# Side-chain swaps in a nanobody against a Curtobacterium phosphatase

The target was a PPM-type phosphatase domain-containing protein from Curtobacterium.

Target sequence: MGLLQDLYDDEDAGLDQTARLRSVQAAFRPVPVDTTGWTSASASRAAAGVSGDLAEIVVAPDGRSATLTLGDVMGKGTPAGLLAANLLGALDALARENPAVAVEGAENAVRARFERASAFATLFHARVRLADGAVEFVDAGHGFAAIGHADGRTERIASVDLPIGLQPRGFARLPRHVDLGPGDVLVCASDGILELPDATFDTLTDLAARLVAVPTLTDGLAAFMASAPERVDDDLTLVALRREHGTAGRTTPDGPEGSTRR

Starting nanobody, numbered sequentially along the chain: QVQLVESGGGSVQAGGSLRLSCAASGSISDFEFTGWYRQAPGKQRELVAAISRQGNTFYADFVKGRFTISRDNAKNTVYLQMNSLKPEDTAVYYCKAISRVSPGSSEIPEYWGQGTQVTVSS

Predicted structure:
């Protein structure tokens, strides 16, 4: 009883409420999941206050696919974190759908609340087929995803859709497709990466290339975060997924395929 | 604290062109999004086009292919080139900018211009 009373105590208004909200947000951070042939990692460095970031890495219950999600809610006032949780919950309810259906459905489910709050969100939402590395994704105004290939090539995934809350009804969320071969990495970052010293759009593709070569993704992300300032003006969130080199028989070495650049 | 000033509106015949400008009193490279909205009489304000901090562009379906958003960071100005104008494009056009904020902020600073009238005659 005393613990519950303490949780609802607001005698130290403002600062205590922010700390409680940040504590709840920490429960929404992705828990790294590994599965046969794949590893994942996440890292974050918090700025002060309540974040509008949402992030998730989930392996489906049947073990056949994984979902990687990163987004950032922007809107009036502090409810960005509540809207981020609402959007993530809507995406979770649609986890069995392909990314375009999931994003369209989640957007429709949150539309009235986002409109009333004058809010919008950038969102990268990908589903990876674990058997062969096929990726289907939607990038709704996010533009901070990259692929590092085992052969040394990198790809930046540019956004072609409007953010959640800024797209009129009837505008389709068409899925896009890429493949992750053995040794390839998909990394996604929040836009806090642009607050880093000397950051450019190449900062993310350079990170993707490094993550291909590191022994573990967790250590690779930790090394990147150690090179960042201890204080940041915006939250920096990274999620990464790597297809590991063969547990199955080798057939073709990783090498240049046809054009992967656009 | 930041002012946005639209210019370039006016009256044109259907099929004509106009270029709208949105000049900012501060650096536009610090904005998360800058964009154009429009509002016709009796209608809700609606997004026309936007450009992100990274330079990615977004267009509403009804203007895609006819309008082009761009920016000039040196002049702190965002442009909307409007071609093949239709009477349905008649509206007040507003420039909006959304500033980056620390995650601890309780408000996202958004700035609106005063609007510029575009009138397209049939």

All structures and outcomes here were predicted by computer, and none was measured.

## Glu32Leu

Swapping Glu32 for leucine in the nanobody's CDR1 gave a better predicted binder. The starting design had no reliable placement on the target, whereas this one settled with Leu32 against the target's Met74. Leucine suits a nonpolar methionine, and removing a negative charge near the target's Asp191 may also have helped. This design became the incumbent, the one on which further swaps were made.

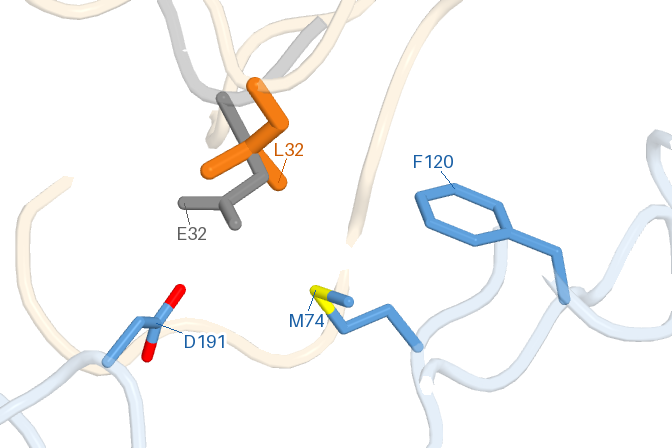
Glu32Leu is shown near the target's Met74, Phe120 and Asp191, with the old side chain gray, the new one orange and target residues blue. Each close-up shows one of several predicted models, with close polar atoms joined by dashes; a bond that most other predictions lack is treated as absent in the text.

## Phe33Ile and Arg100Pro

The design combining Phe33Ile in CDR1 with Arg100Pro in CDR3 ranked worse and was dropped. In the incumbent, Phe33 rested on the target's Gly141, Leu162 and Pro163, while Arg100 lay against Met74 and formed salt bridges with Asp72, Asp191 and Asp234. The variant could not be placed with confidence. Proline offers no charge to those aspartates and restricts the backbone, making it a plausible cause, although the swaps were not separated.

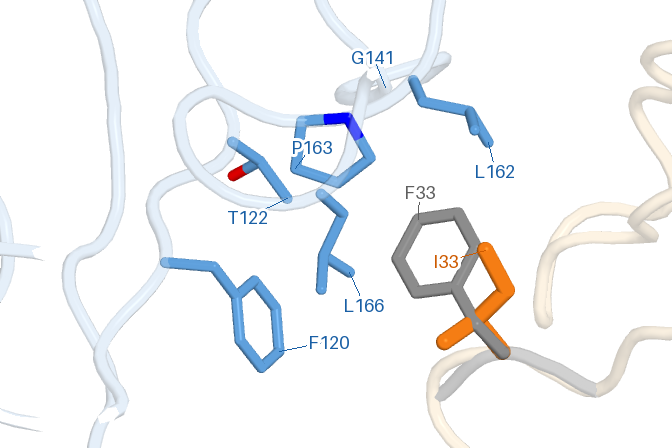
Phe33Ile is overlaid on the incumbent's pose near the target's Gly141, Leu162 and Pro163.

## Ala50Lys and Thr57Ser

With Ala50Lys and Thr57Ser in CDR2, the design scored far below the incumbent, which stayed. Ala50 had only grazed the target's Leu162, and Thr57 its Ser159, yet the variant had no dependable binding mode. A long, charged lysine may have fitted badly where alanine sat beside a leucine, but a contribution from the serine could not be excluded.

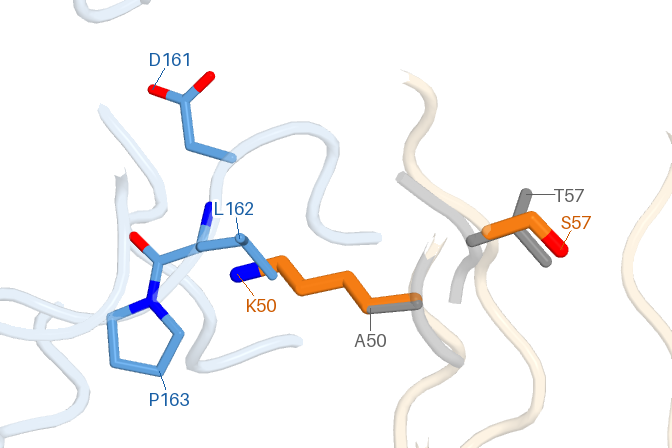
Ala50Lys and Thr57Ser are overlaid on the incumbent's pose beside the target's Asp161, Leu162 and Pro163.

## Gln54Met and Asn56Asp

The CDR2 swaps Gln54Met and Asn56Asp produced a far better predicted binder, and both were kept. Gln54 had touched the target's Phe144 and Phe201 and hydrogen-bonded to the backbone of His142. Methionine gave up that bond but lay against both rings and Arg156, a good setting for a flexible, nonpolar chain.

Asp56 retained asparagine's contacts with the target's Ala158 and Ser159, adding a salt bridge to Arg156 and a hydrogen bond to the Ser159 backbone. Meanwhile, the nanobody's Arg100 left Asp72, Met74 and Asp191 and paired with Glu195. Both swaps made chemical sense, but their shares of the gain were unknown.

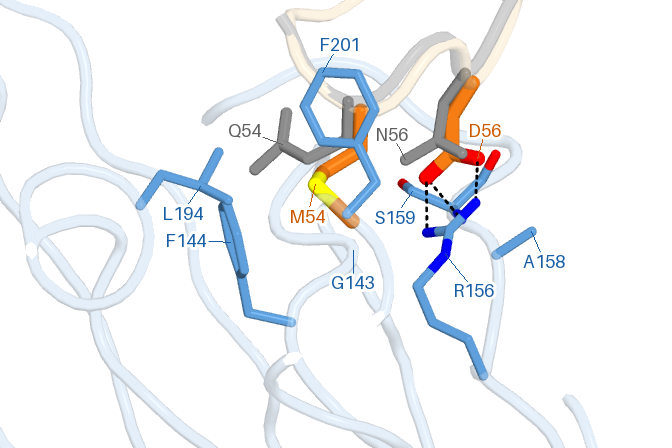
Gln54Met and Asn56Asp are shown with the target's Phe144, Arg156, Ala158, Ser159 and Phe201.

## Phe33Ile and Asp56Thr

Pairing Phe33Ile with Asp56Thr gave a design that ranked far worse and was set aside. Its position on the target was uncertain. Isoleucine replaced the ring that had met the target's Gly141, Leu162 and Pro163, and neutral threonine could not reproduce the salt bridge to Arg156. Phe33Ile had now appeared in two poorer designs, but each also removed a charged contact, so its own effect remained open.

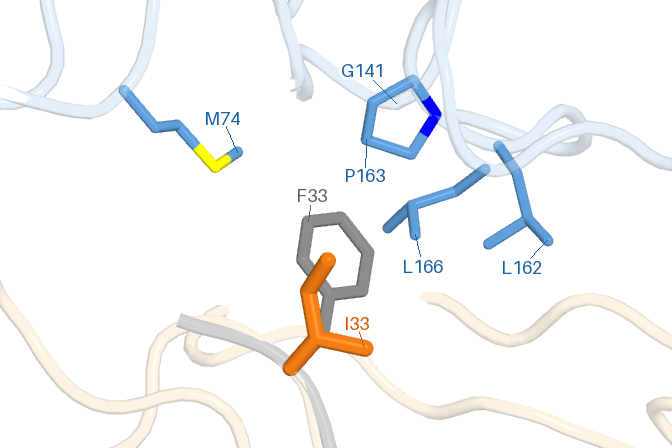
Phe33Ile is superimposed on the incumbent's pose near the target's Met74, Leu162, Pro163 and Leu166.

## Asp56Phe

On its own, Asp56Phe made a far poorer predicted binder, and aspartate was retained. No convincing arrangement of the complex emerged. A bulky ring can neither form a salt bridge with the target's Arg156 nor accept a hydrogen bond from the Ser159 backbone as a carboxylate does. This swap showed that position 56 mattered, probably through both size and polarity.

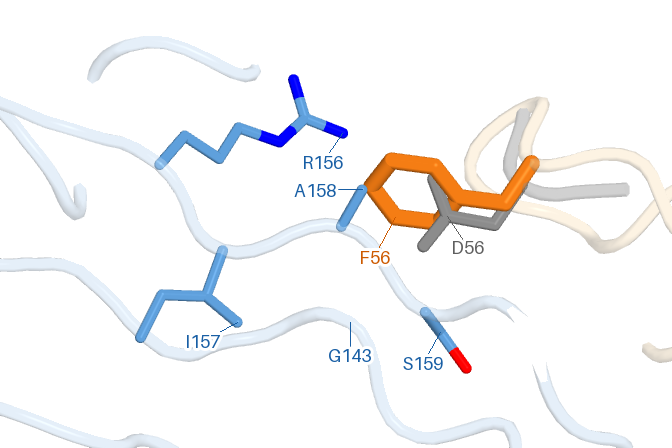
Asp56Phe is shown beside the target's Arg156, Ile157, Ala158 and Ser159.

## Glu110Met

The CDR3 swap Glu110Met scored about level with the incumbent and was not adopted. Glutamate had made no consistent contact, whereas methionine reached the target's Phe120. The added nonpolar contact was chemically reasonable but brought no evident benefit.

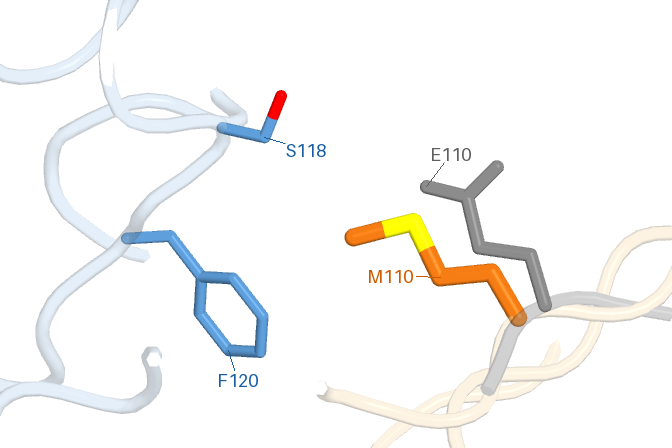
Glu110Met is shown near the target's Ser118 and Phe120.

## Asp56Gly and Phe58Leu

Asp56Gly together with Phe58Leu, both in CDR2, ranked far worse, leaving the incumbent in place. Glycine merely brushed the target's Ser159, losing the hydrogen bond there and the salt bridge to Arg156. Phe58 had covered the target's Val160, Asp161 and Leu162, while leucine met Leu162, Gln167 and Phe171. New contacts from the nanobody's Met54 to Gly143 and Ile108 to Phe120 did not compensate. The result fitted a preference for aspartate at 56, though the leucine may also have cost something.

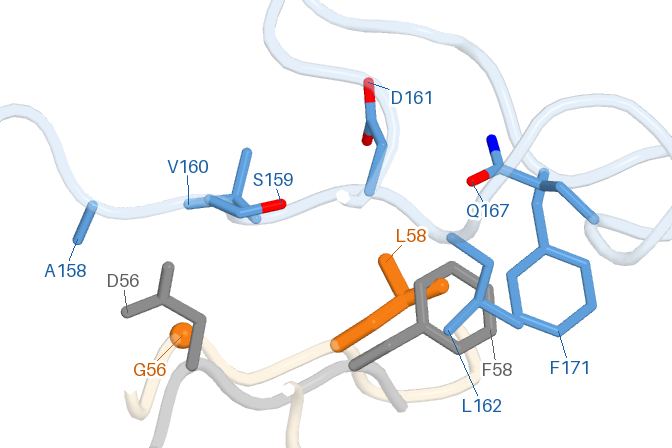
Phe58Leu and Asp56Gly are shown along the target's Ala158 to Leu162, with Gln167 and Phe171.

## Met54Tyr and Ile98Ala

The design carrying Met54Tyr and the CDR3 swap Ile98Ala scored far below the incumbent and was discarded. Tyrosine kept methionine's partners and also reached the target's Gly143 and Leu194. Ile98 had bridged the target's Phe120 and Leu166, but alanine touched only Phe120. Either an awkwardly fitting ring or the lost nonpolar bulk could have been responsible. Wider contact at 54 did not ensure a better design.

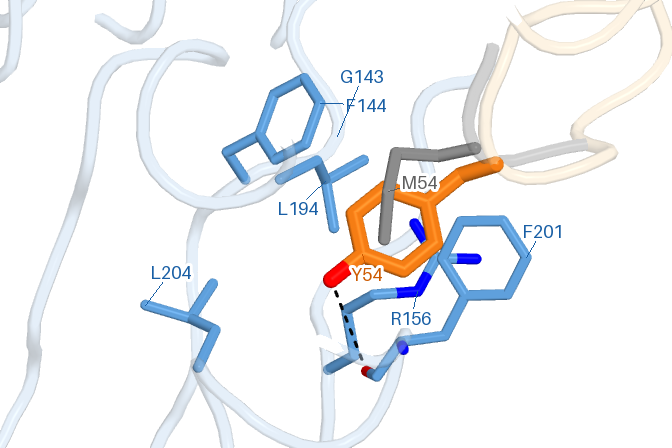
Met54Tyr is shown among the target's Gly143, Phe144, Arg156, Leu194 and Phe201.

## Met54Trp and Arg100Lys

A far poorer predicted binder resulted from Met54Trp with Arg100Lys, and neither was kept. Tryptophan touched the target's Phe144 and Leu194 but lost Arg156 and Phe201, and the nanobody's neighboring Arg53 came away from Leu194. Lysine still paired with the target's Asp234, exchanging Glu195 for Asp191. Since the positive charge survived, the large ring was a reasonable suspect, although lysine also lacks arginine's broad hydrogen-bonding head.

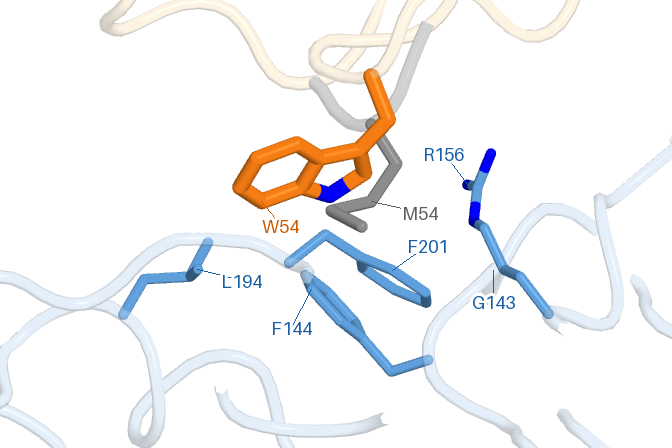
Met54Trp is shown with the target's Phe144, Arg156, Leu194 and Phe201.

## Leu32Gln and Arg53Ala

Leu32Gln combined with the CDR2 swap Arg53Ala ranked worse, so the incumbent stood. Glutamine still touched the target's Met74, though with a more polar side chain. Arg53 had leaned on the target's Leu194 and formed a salt bridge with Glu195, whereas alanine only skimmed Leu194 and Phe201. The nanobody's Arg100 also lost its bridge to Asp234. Weaker charge pairing offered a likely, unproven explanation.

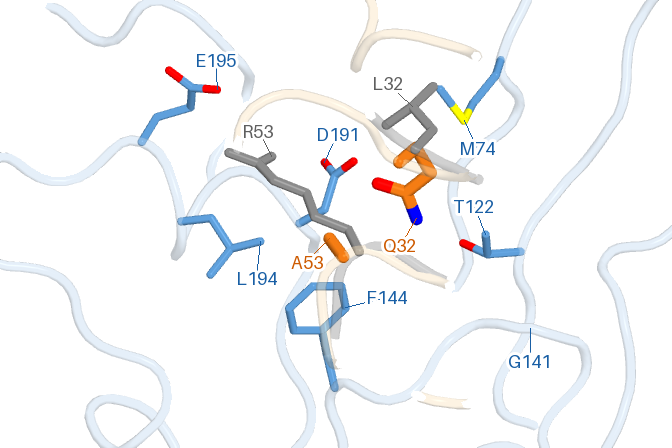
Leu32Gln and Arg53Ala are shown near the target's Met74, Asp191, Leu194 and Glu195.

## Asp30Arg and Phe33Ile

With Asp30Arg and Phe33Ile in CDR1, the design scored above the incumbent and replaced it. Asp30 had lacked a regular partner, but arginine formed a salt bridge with the target's Glu195. The nanobody's Arg100 left Glu195 and returned to Asp72, Met74 and Asp191. A further positive charge may thus have let the nanobody serve more of this acidic surface.

Ile33 kept the target's Pro163 while giving up Gly141 and Leu162. Isoleucine was evidently tolerated here, which pointed suspicion toward its earlier companion swaps without showing that it helped.

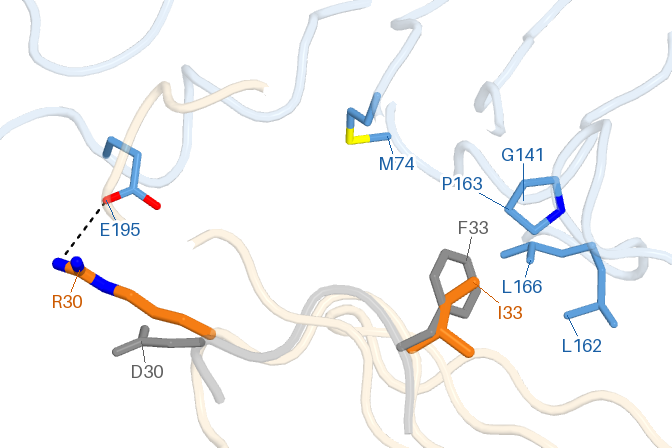
Phe33Ile and Asp30Arg are shown with the target's Leu162, Pro163 and Glu195.

## Phe58Pro

The single swap Phe58Pro ranked far worse and was rejected. Phenylalanine had spanned the target's Asp161 and Leu162, but proline reached only Leu162. The nanobody also moved: Ser106 lost its backbone hydrogen bond to the target's Gly75, and Ile108 lost Met74 and Phe120. A smaller surface or a constrained CDR2 backbone may therefore have disturbed even the CDR3 contacts.

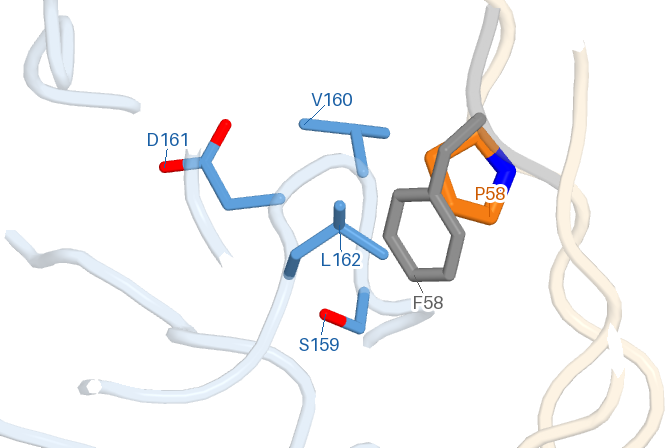
Phe58Pro is shown beside the target's Ser159, Val160, Asp161 and Leu162.

## Met54His

Met54His alone gave a far poorer predicted binder, so methionine stayed. Histidine still touched the target's Phe144, Arg156 and Phe201 and even added a hydrogen bond to Arg156, so local contacts did not explain the drop. However, the nanobody was repositioned, with Arg100 and Ile108 leaving the target's Met74 and Ser106 leaving Gly75. Alongside the tyrosine and tryptophan designs, this suggested that a rigid ring at 54 fitted less well than a flexible chain.

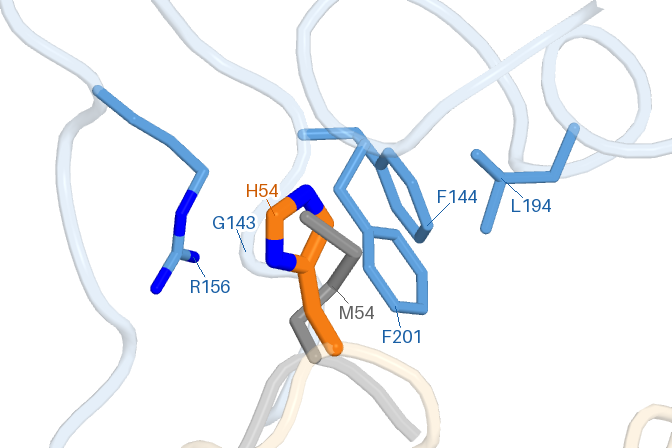
Met54His is shown among the target's Phe144, Arg156, Leu194 and Phe201.

## Arg100Tyr and Ser106Leu

The CDR3 pair Arg100Tyr and Ser106Leu scored below the incumbent and went no further. Tyrosine rested against the target's Asp234, without arginine's salt bridges or its Met74 contact. At 106, the backbone hydrogen bond to the target's Gly75 gave way to one with Lys76. The nanobody sat differently, and its Arg53 picked up Asp191. Losing the charge at 100 plausibly hurt, but the leucine's part was unresolved.

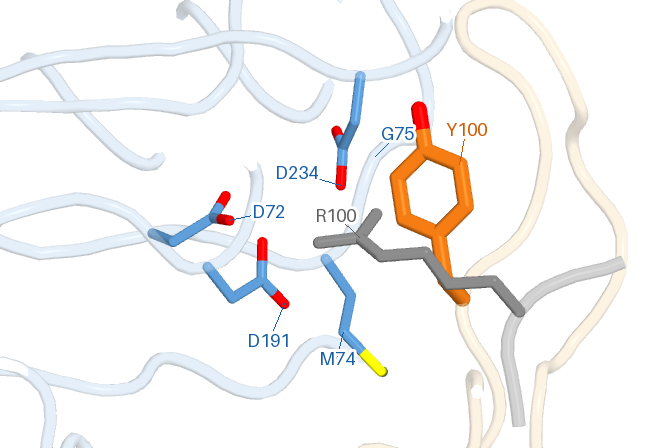
Arg100Tyr is shown with the target's Asp72, Met74, Asp191 and Asp234.

## Ser52Thr and Pro109Val

Ser52Thr in CDR2 with Pro109Val in CDR3 ranked better and became the incumbent. Neither position made a lasting target contact before or after. Nearby, however, the nanobody's Ile108 and Glu110 gained contact with the target's Lys76, Glu110 through a salt bridge. Replacing proline may have let CDR3 adjust, though an indirect effect of threonine was also possible.

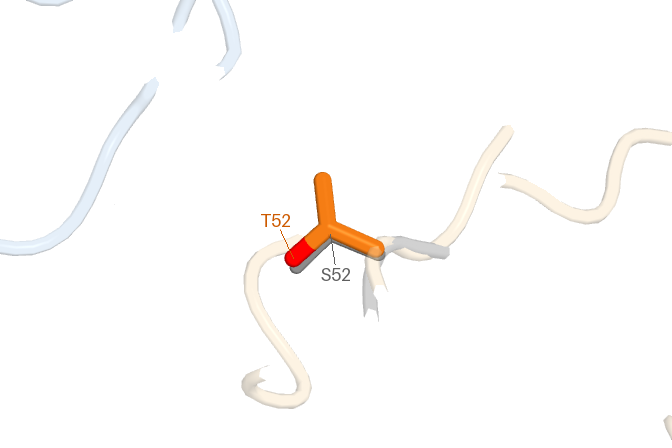
Ser52Thr is shown in close-up, with no target residue near enough to be drawn.

## The resulting complex

This design was the best overall, a far better predicted binder than the start, with a confidently modelled interface. It carried Asp30Arg, Glu32Leu, Phe33Ile, Ser52Thr, Gln54Met, Asn56Asp and Pro109Val.

Final sequence: QVQLVESGGGSVQAGGSLRLSCAASGSISRFLITGWYRQAPGKQRELVAAITRMGDTFYADFVKGRFTISRDNAKNTVYLQMNSLKPEDTAVYYCKAISRVSPGSSEIVEYWGQGTQVTVSS

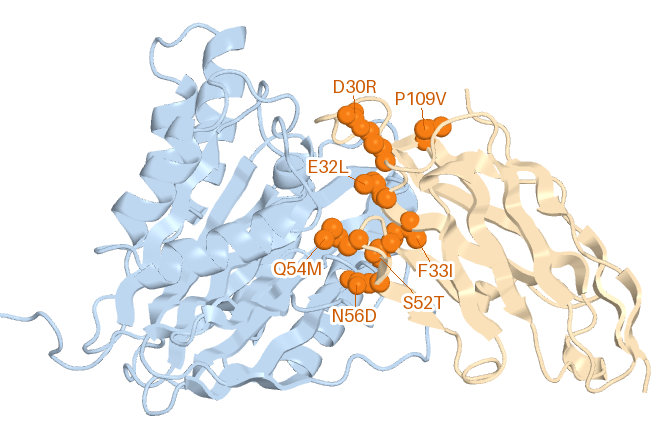
The whole final complex is shown with the target pale blue, the nanobody pale orange and the changed side chains as orange spheres.

## What the predictions favored

The predictions favored positive charge facing the target's acidic residues, with the nanobody's Arg100 at Asp72, Asp191 and Asp234, and its Arg30 and Arg53 at Glu195. Negative charge suited the target's basic residues: a compact Asp56 at Arg156 and the Ser159 backbone and, less certainly, Glu110 at Lys76.

Nonpolar contacts called for particular shapes. The nanobody's flexible Met54 fitted among the target's Phe144, Leu194 and Phe201, and its broad Phe58 covered Asp161, Leu162 and Phe171. Aliphatic side chains served elsewhere, with Leu32 on the target's Met74, Ile33 on Pro163, Ile98 on Phe120 and Leu166, and Ile108 on Met74 and Phe120. The better designs also benefited, by inference, from CDR3 backbone pairing, which in the final model joined Ser106 and Ile108 to the target's Gly75 and Gly104 to Asp233.

The clearest swaps to avoid, each tested alone, were histidine at nanobody position 54, phenylalanine at 56 and proline at 58. Paired swaps also cautioned against larger rings at 54, threonine or glycine at 56, lysine at 50, alanine at 53 or 98, and replacing Arg100. Extra local contacts were no guarantee of improvement, and the predictions favored side chains that let all three CDR loops stay seated together.